# Fitting a minibinder to Riesia dihydrofolate reductase

A phenylalanine on a loop is the landmark of this site on dihydrofolate reductase from Riesia. Two helices of an 86-residue minibinder, helix 1 and helix 3, meet around its ring. All structures and effects on binding described here come from a prediction model, and none was measured in a laboratory.

Target sequence: MKKISLIAAISKFNFVIGYENDIPWKLPDDLSWFKKKTIKKPIIVGRTTHECIGTLPDRLNIIMTNKRSEKIFEEEKIWVTSREEALLSISEDIKEIMVIGGEKIYKLFFPIADRLYITYVDYFGLGDVFFPFISKNRWRCSYIGDAIRSDHRNSHSYIHKIFDRKEKYL

Starting binder: SKKYTKKEIDKLLRKFAKAVEEGLNNDDDDDDDEEDQEIVDMYTELLKIAKEYPSLKQILQGSENYIDDVGNKKVEKLIKKARKKV

The two are predicted to dock like this:
């Protein structure tokens, strides 16, 4: 069975992922973690996030949209209108699928997710876009990275964690 | 009651979060009523502001979920005390 994984950077204290149509931190060194975990795997992304980040190379980009008549088939892009269509578009030999956001897409896939790749950011300010709450009752932490301090390039300190779902069905 | 700008709300929120984080990480019994009362006062004010700011209300609920998940009873009591004042 394919593993469905979410990958996100979220504020530690209150699970913020965005504020006023932007990300309230700059973590260029976290991009290497993101690339390492997503490279050569299909990614599932919302239309709005795709418009911001473009097509990610070396990965099948599955882009979710509400507009069925706007399906466009290009190299490394597929446009889909539902979670079920997204999953059906992925070859049976694929072992892991990476959901990369935004908020609506995380909420859509969170109930069926097997694994979470999380960058916990030491950010304490305002937000208006949020990641689903990761409860200890439902999720077991299987990896804790070293704490990484802010510097001249990275606006905030952060730590990587991986969570595995304790219950495998919804 | 006082109206707040987004910048003022952000500043208060950051001050509250820093104070709570220090309380969660510090097992020092020398932390006393003045620091605790500051946390209560800040959260009371944030709760009043949140009545008119849905995104702040969601932020505060997230903070409470986090505090509950960590299991720090001292901070949980301070949050409850602030909620009684509103």

That landmark is the target's Phe13. Helix 1 also lies along target residues Phe124 to Leu126, while helix 3 runs past Phe130 and Phe133. Each trial makes one swap in the template, the best binder so far, and is judged against it.

## Helix 1 and the Phe124–Leu126 loop

Trial 1 is Asp10→Gly. The binder's Asp10 rests against the target's Leu126 and hydrogen-bonds to its backbone. The variant is predicted to bind far worse, and the model cannot place it reliably. Glycine has no side chain to make either contact and also tends to loosen helices, so both effects may contribute.

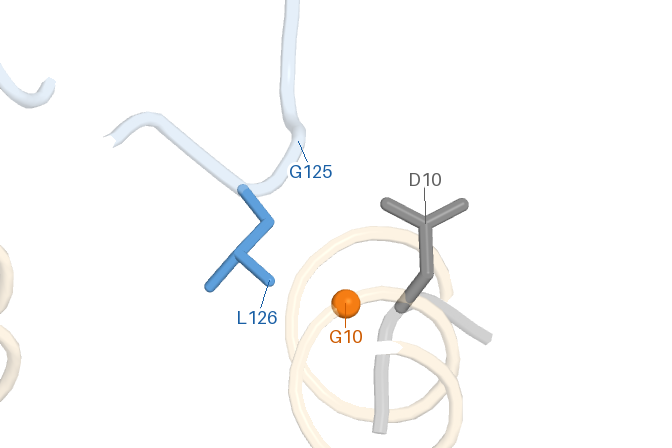
Asp10→Gly beside target Gly125 and Leu126, with the old side chain in gray, the new residue in orange and the target in blue. Here and below, any dashes link polar atoms that lie close in one sampled model; some don't hold up in repeat predictions, and the text doesn't count them.

Trial 2, Arg14→Gln, changes a binder residue lying across the target's Phe124 and Gly125. This design underperforms in silico, with no dependable docked structure. Arginine's long chain and flat tip probably cover this stretch of loop better than the shorter glutamine can.

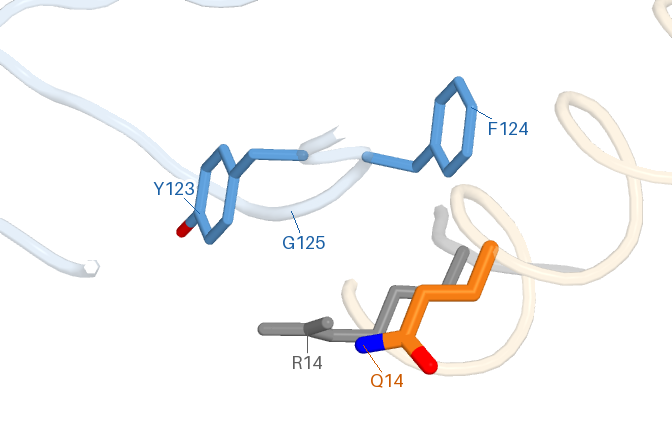
Arg14→Gln with target Tyr123, Phe124 and Gly125.

## Helix 3 near Phe13 and Phe133

In trial 3 the swap is Ser63→Lys, where the binder's small serine sits against the target's Phe13. By the model, the result is much less likely to bind, and its position on the target is uncertain. A long, charged side chain may not fit where the helix passes so close to the loop.

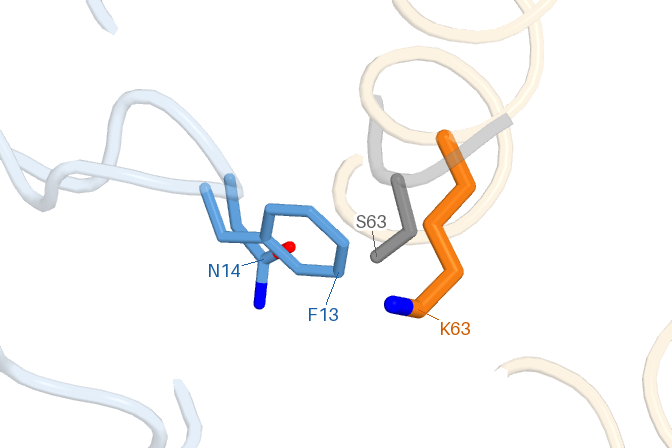
Ser63→Lys near target Phe13 and Asn14.

Trial 4 makes Asn65→Leu at a binder position touching the target's Phe133. Predicted binding is essentially unchanged, so the template stays. Leucine keeps the Phe133 contact, and the binder's Tyr66 picks up the target's Lys12. The two side chains are similar in size and branching, which suggests that shape matters more here than polarity.

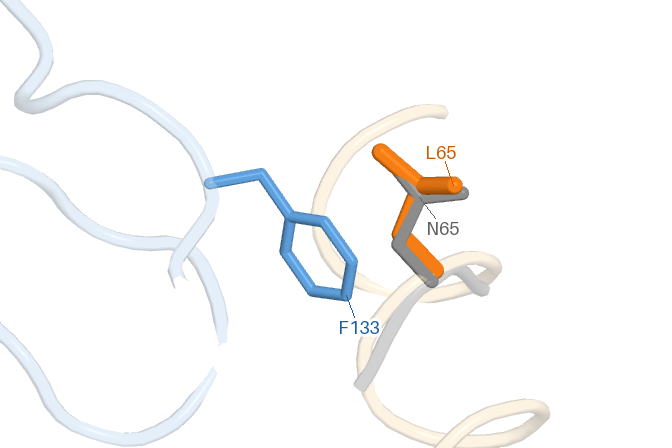
Asn65→Leu next to target Phe133.

Trial 5 replaces the same Phe133-facing asparagine, this time with Asn65→Ser. The variant is expected to be a weaker binder, and no convincing complex emerges. Taken with the leucine result, this suggests that serine is too short to reach the ring well.

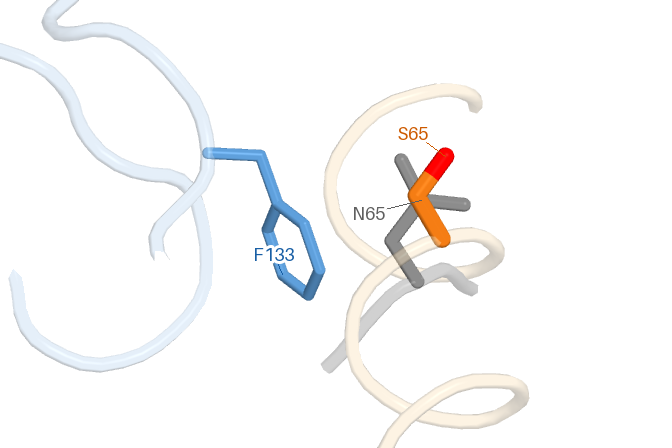
Asn65→Ser next to target Phe133.

## Around the Phe13 ring

Trial 6 is Phe16→Tyr, on a helix 1 residue that only grazes the target's Phe13. The two designs perform about equally in silico, and phenylalanine is kept. Tyrosine does settle against Phe13, so an added contact need not bring a predicted gain.

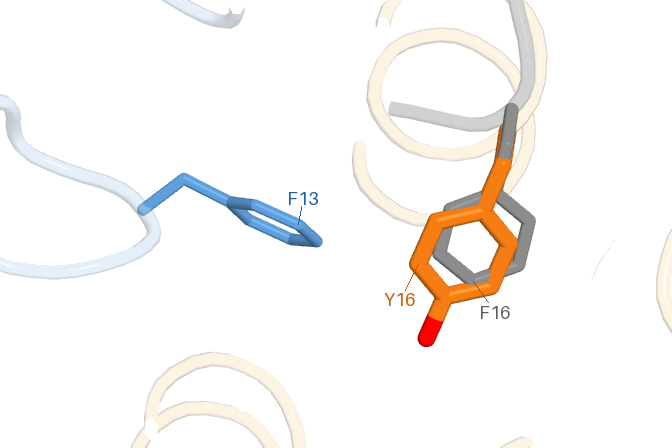
Phe16→Tyr beside target Phe13.

Trial 7, Tyr66→Trp, enlarges a helix 3 ring that leans on the target's Phe13. The model rates this design less likely to bind and leaves its placement unresolved. Tryptophan is still aromatic, but its fused rings may be too wide for the space.

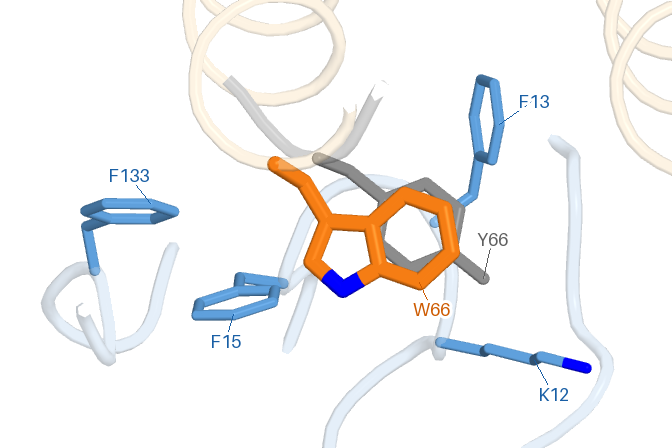
Tyr66→Trp among target Lys12, Phe13, Phe15 and Phe133.

Trial 8 returns to the binder serine against the target's Phe13, with Ser63→Val. It is predicted to bind worse, again without a trustworthy complex, though the drop is smaller than with lysine. Both replacements are bigger than serine and lack its hydroxyl, so crowding is a plausible shared cause, and the lost hydroxyl another.

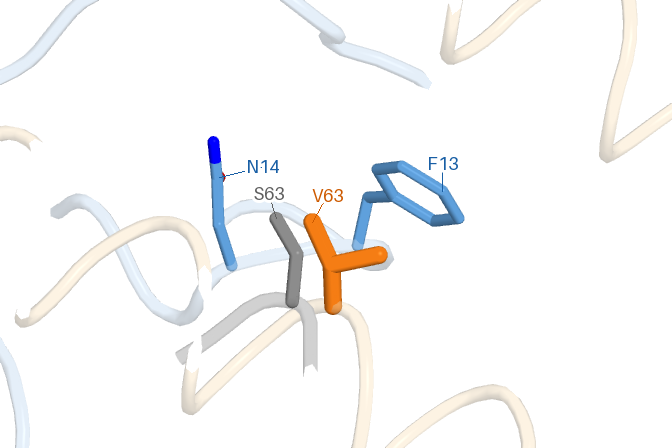
Ser63→Val near target Phe13 and Asn14.

## The salt bridge to Glu20

Trial 9 is Lys6→Tyr. The binder's Lys6 forms a salt bridge with the target's Glu20. A much weaker binder is expected, and the model settles on no clear way of docking it. Tyrosine cannot supply the positive charge, so loss of the ion pair is the likely cause.

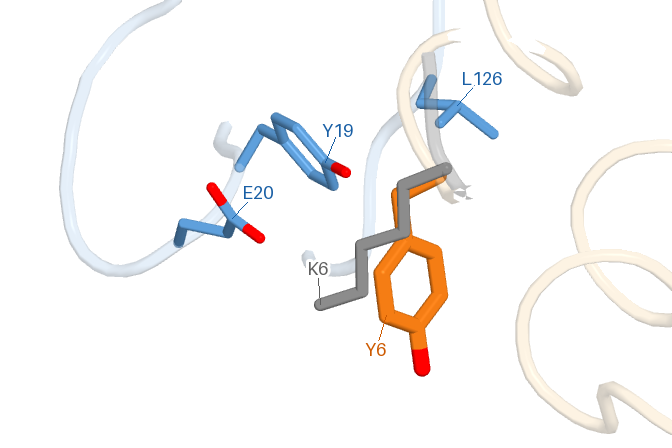
Lys6→Tyr laid onto the template's pose, with target Tyr19, Glu20 and Leu126.

## Helix 3 along Phe130 and the Lys12–Phe15 loop

In trial 10, Gln58→Asn shortens a binder side chain that lies on the target's Phe130. The variant underperforms badly in silico, and its bound arrangement is unclear. The amide is retained and only one methylene is lost, which points to reach, although asparagine's poorer fit to helices may also count.

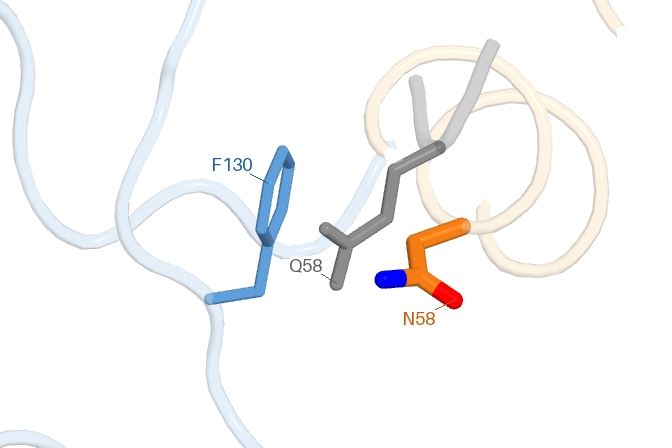
Gln58→Asn beside target Phe130.

Trial 11 is Ile59→Ser. The binder's isoleucine nestles among the target's Asn14, Leu126, Gly127 and Phe130. The new design is predicted to bind better and becomes the template. Serine keeps Phe130 and hydrogen-bonds to Asn14, while giving up Leu126 and Gly127; the binder's Leu13 also loses touch with the target's Gly125. This spot appears to suit a small polar partner for Asn14 more than a bulky hydrocarbon.

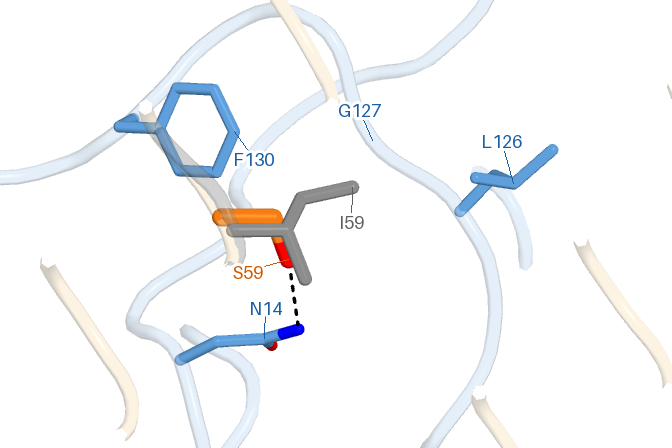
Ile59→Ser among target Asn14, Leu126, Gly127 and Phe130.

Trial 12, Ser59→Ala, alters that new serine, with its hydrogen bond to the target's Asn14 and its contact with Phe130. By the model, binding becomes far less likely, and no reliable complex is found. Alanine is serine without the hydroxyl, so small size alone seems insufficient and the polar group probably explains the preceding gain.

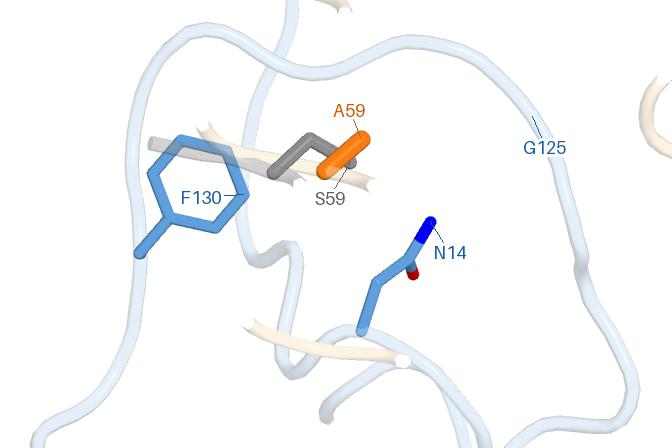
Ser59→Ala with target Asn14, Gly125 and Phe130.

Trial 13 is Tyr66→Arg. In the current template, this binder tyrosine touches the target's Lys12 as well as Phe13. The variant is expected to be a far weaker binder and cannot be docked with confidence. Arginine removes the ring and brings a positive charge near Lys12, and either could be costly.

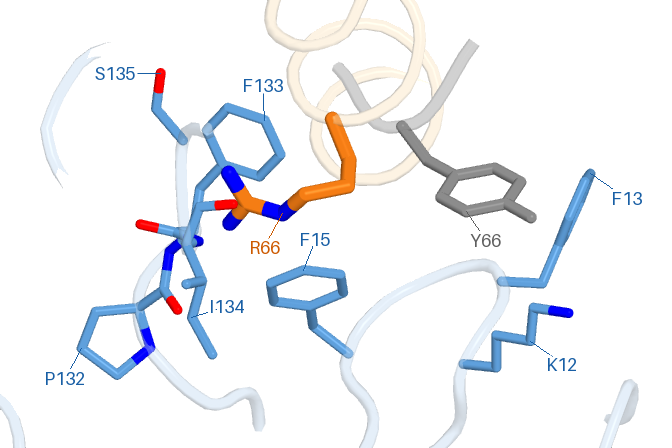
Tyr66→Arg laid onto the template's pose, with target residues including Lys12, Phe13, Phe15 and Phe133.

Trial 14, Gly62→Asn, adds a side chain where the binder only skims the target's Phe13 and Asn14. It outperforms the template by a wide margin in silico and takes its place. The asparagine hydrogen-bonds to the backbone of the target's Asn14 and fits against both Asn14 and Phe15. Meanwhile the binder's Leu13 regains the target's Gly125. The amide seems to fill a gap while pairing with an available backbone group, and replacing glycine may also steady the helix.

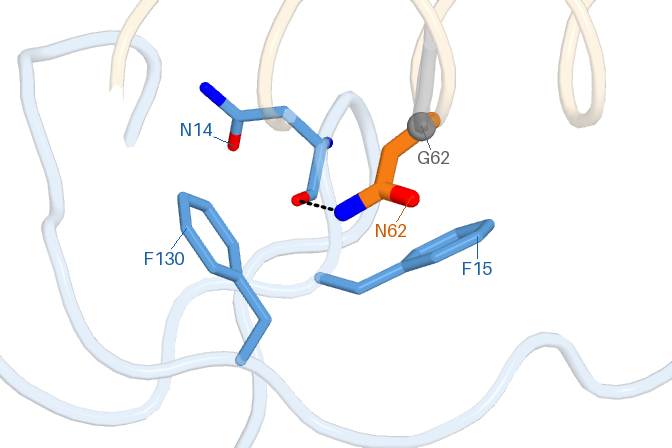
Gly62→Asn with target Asn14, Phe15 and Phe130.

Trial 15 makes Tyr66→His, at a binder position now touching the target's Lys12, Phe13 and Phe15. The variant is about as likely to bind, by the model, and tyrosine stays. Histidine holds all three contacts, and the binder's Glu21 reaches the target's Phe13. Although tested on different templates, the three swaps here suggest a preference for a single ring over a double ring or a long cation.

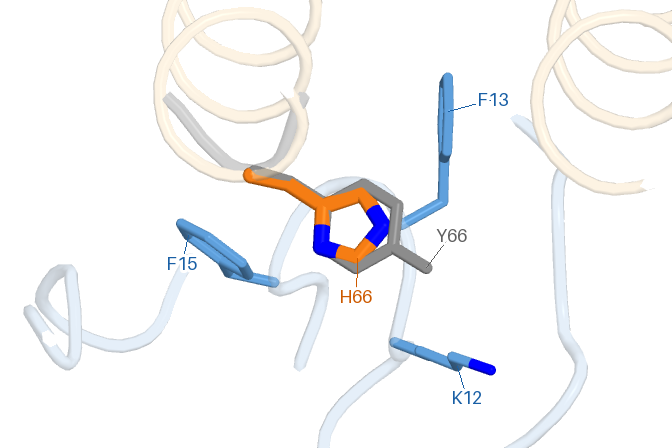
Tyr66→His with target Lys12, Phe13 and Phe15.

## Helix 1 between Phe13 and Phe124

Trial 16 is Ala17→Ile, where the binder's methyl group touches the target's Phe13 and Phe124. Predicted binding hardly moves, and the swap is not kept. Isoleucine contacts both rings, and the binder's Leu24 reaches Phe13. However, the binder's Phe16 loses Phe13 and its Asn62 loses Phe15, so gains and losses may cancel.

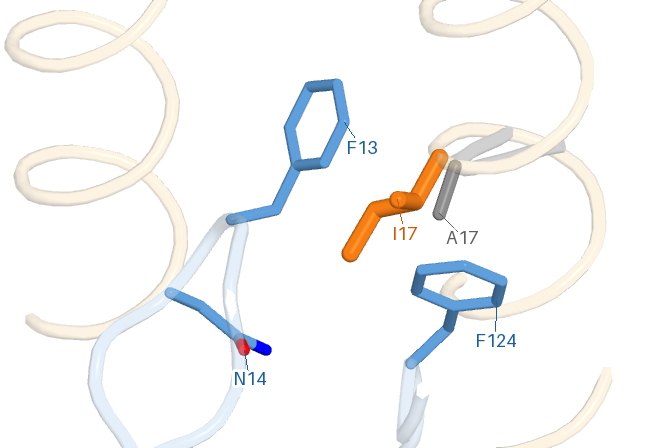
Ala17→Ile with target Phe13, Asn14 and Phe124.

Trial 17, Ala17→Leu, replaces the same alanine between the two target rings. This design is expected to be a stronger binder and becomes the template. Leucine touches both rings, and the binder's Glu21 and Leu24 join it on Phe13. There are apparent costs: the binder's Phe16 and Val20 leave Phe13, its Ile9 leaves the target's Leu126, and Glu21 nears the like-charged Asp122 of the target.

Leucine branches farther from the backbone than isoleucine and suits helices better. It may therefore fill the space without disturbing the binder's Asn62, which here keeps its contact with Phe15.

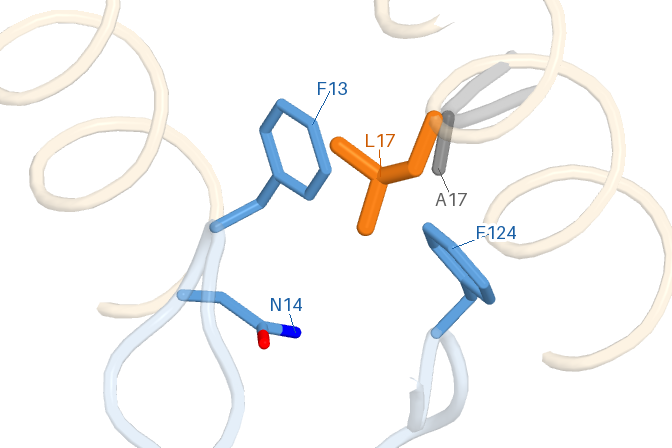
Ala17→Leu with target Phe13, Asn14 and Phe124.

## The rim of helix 3

Trial 18, Asp68→Lys, reverses the charge of a binder residue with no consistent contact to the target. It is predicted to bind about equally well, so the template stands. Lysine also stays clear of the target, which probably explains the indifference. A hydrogen bond appears between the binder's Ser63 and the backbone of the target's Phe13, without evident benefit.

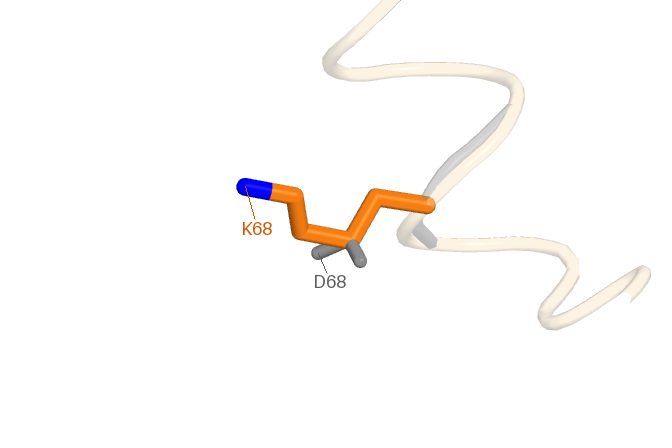
Asp68→Lys, with no target residue near enough to be drawn.

## The assembled interface

The best design is the one from trial 17, carrying Ala17→Leu + Ile59→Ser + Gly62→Asn. It is predicted to bind far better than the starting binder, and the model is confident of its interface.

Final binder: SKKYTKKEIDKLLRKFLKAVEEGLNNDDDDDDDEEDQEIVDMYTELLKIAKEYPSLKQSLQNSENYIDDVGNKKVEKLIKKARKKV

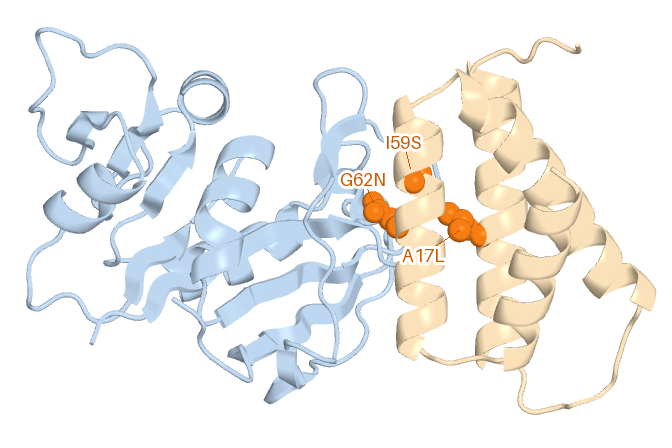
The final complex, with the target in pale blue, the binder in pale orange and the side chains that differ from the start as orange spheres.

## What this target wants

The predictions favor surrounding the target's Phe13 with carefully sized side chains. On the binder, that means leucine at 17, bridging to the target's Phe124, a single ring such as tyrosine or histidine at 66, and a small serine at 63.

Near the target's Asn14, they favor compact polar residues. The binder's Asn62 bonds to the loop's backbone, and serine is preferred to isoleucine or alanine at 59. The Ser59 hydrogen bond seen in trial 11 is not a steady feature of the final model, so that explanation remains tentative.

Around this center, the model prefers to keep the binder's Lys6 paired with Glu20, Asp10 bonded to the Leu126 backbone, and Arg14 across Phe124 and Gly125. It also favors enough reach for the target's other rings, with glutamine at 58 for Phe130 and asparagine or leucine at 65 for Phe133.

The changes to avoid, by these predictions, are shortening those side chains, removing the charge at 6, adding bulk at 63, and placing tryptophan or arginine at 66.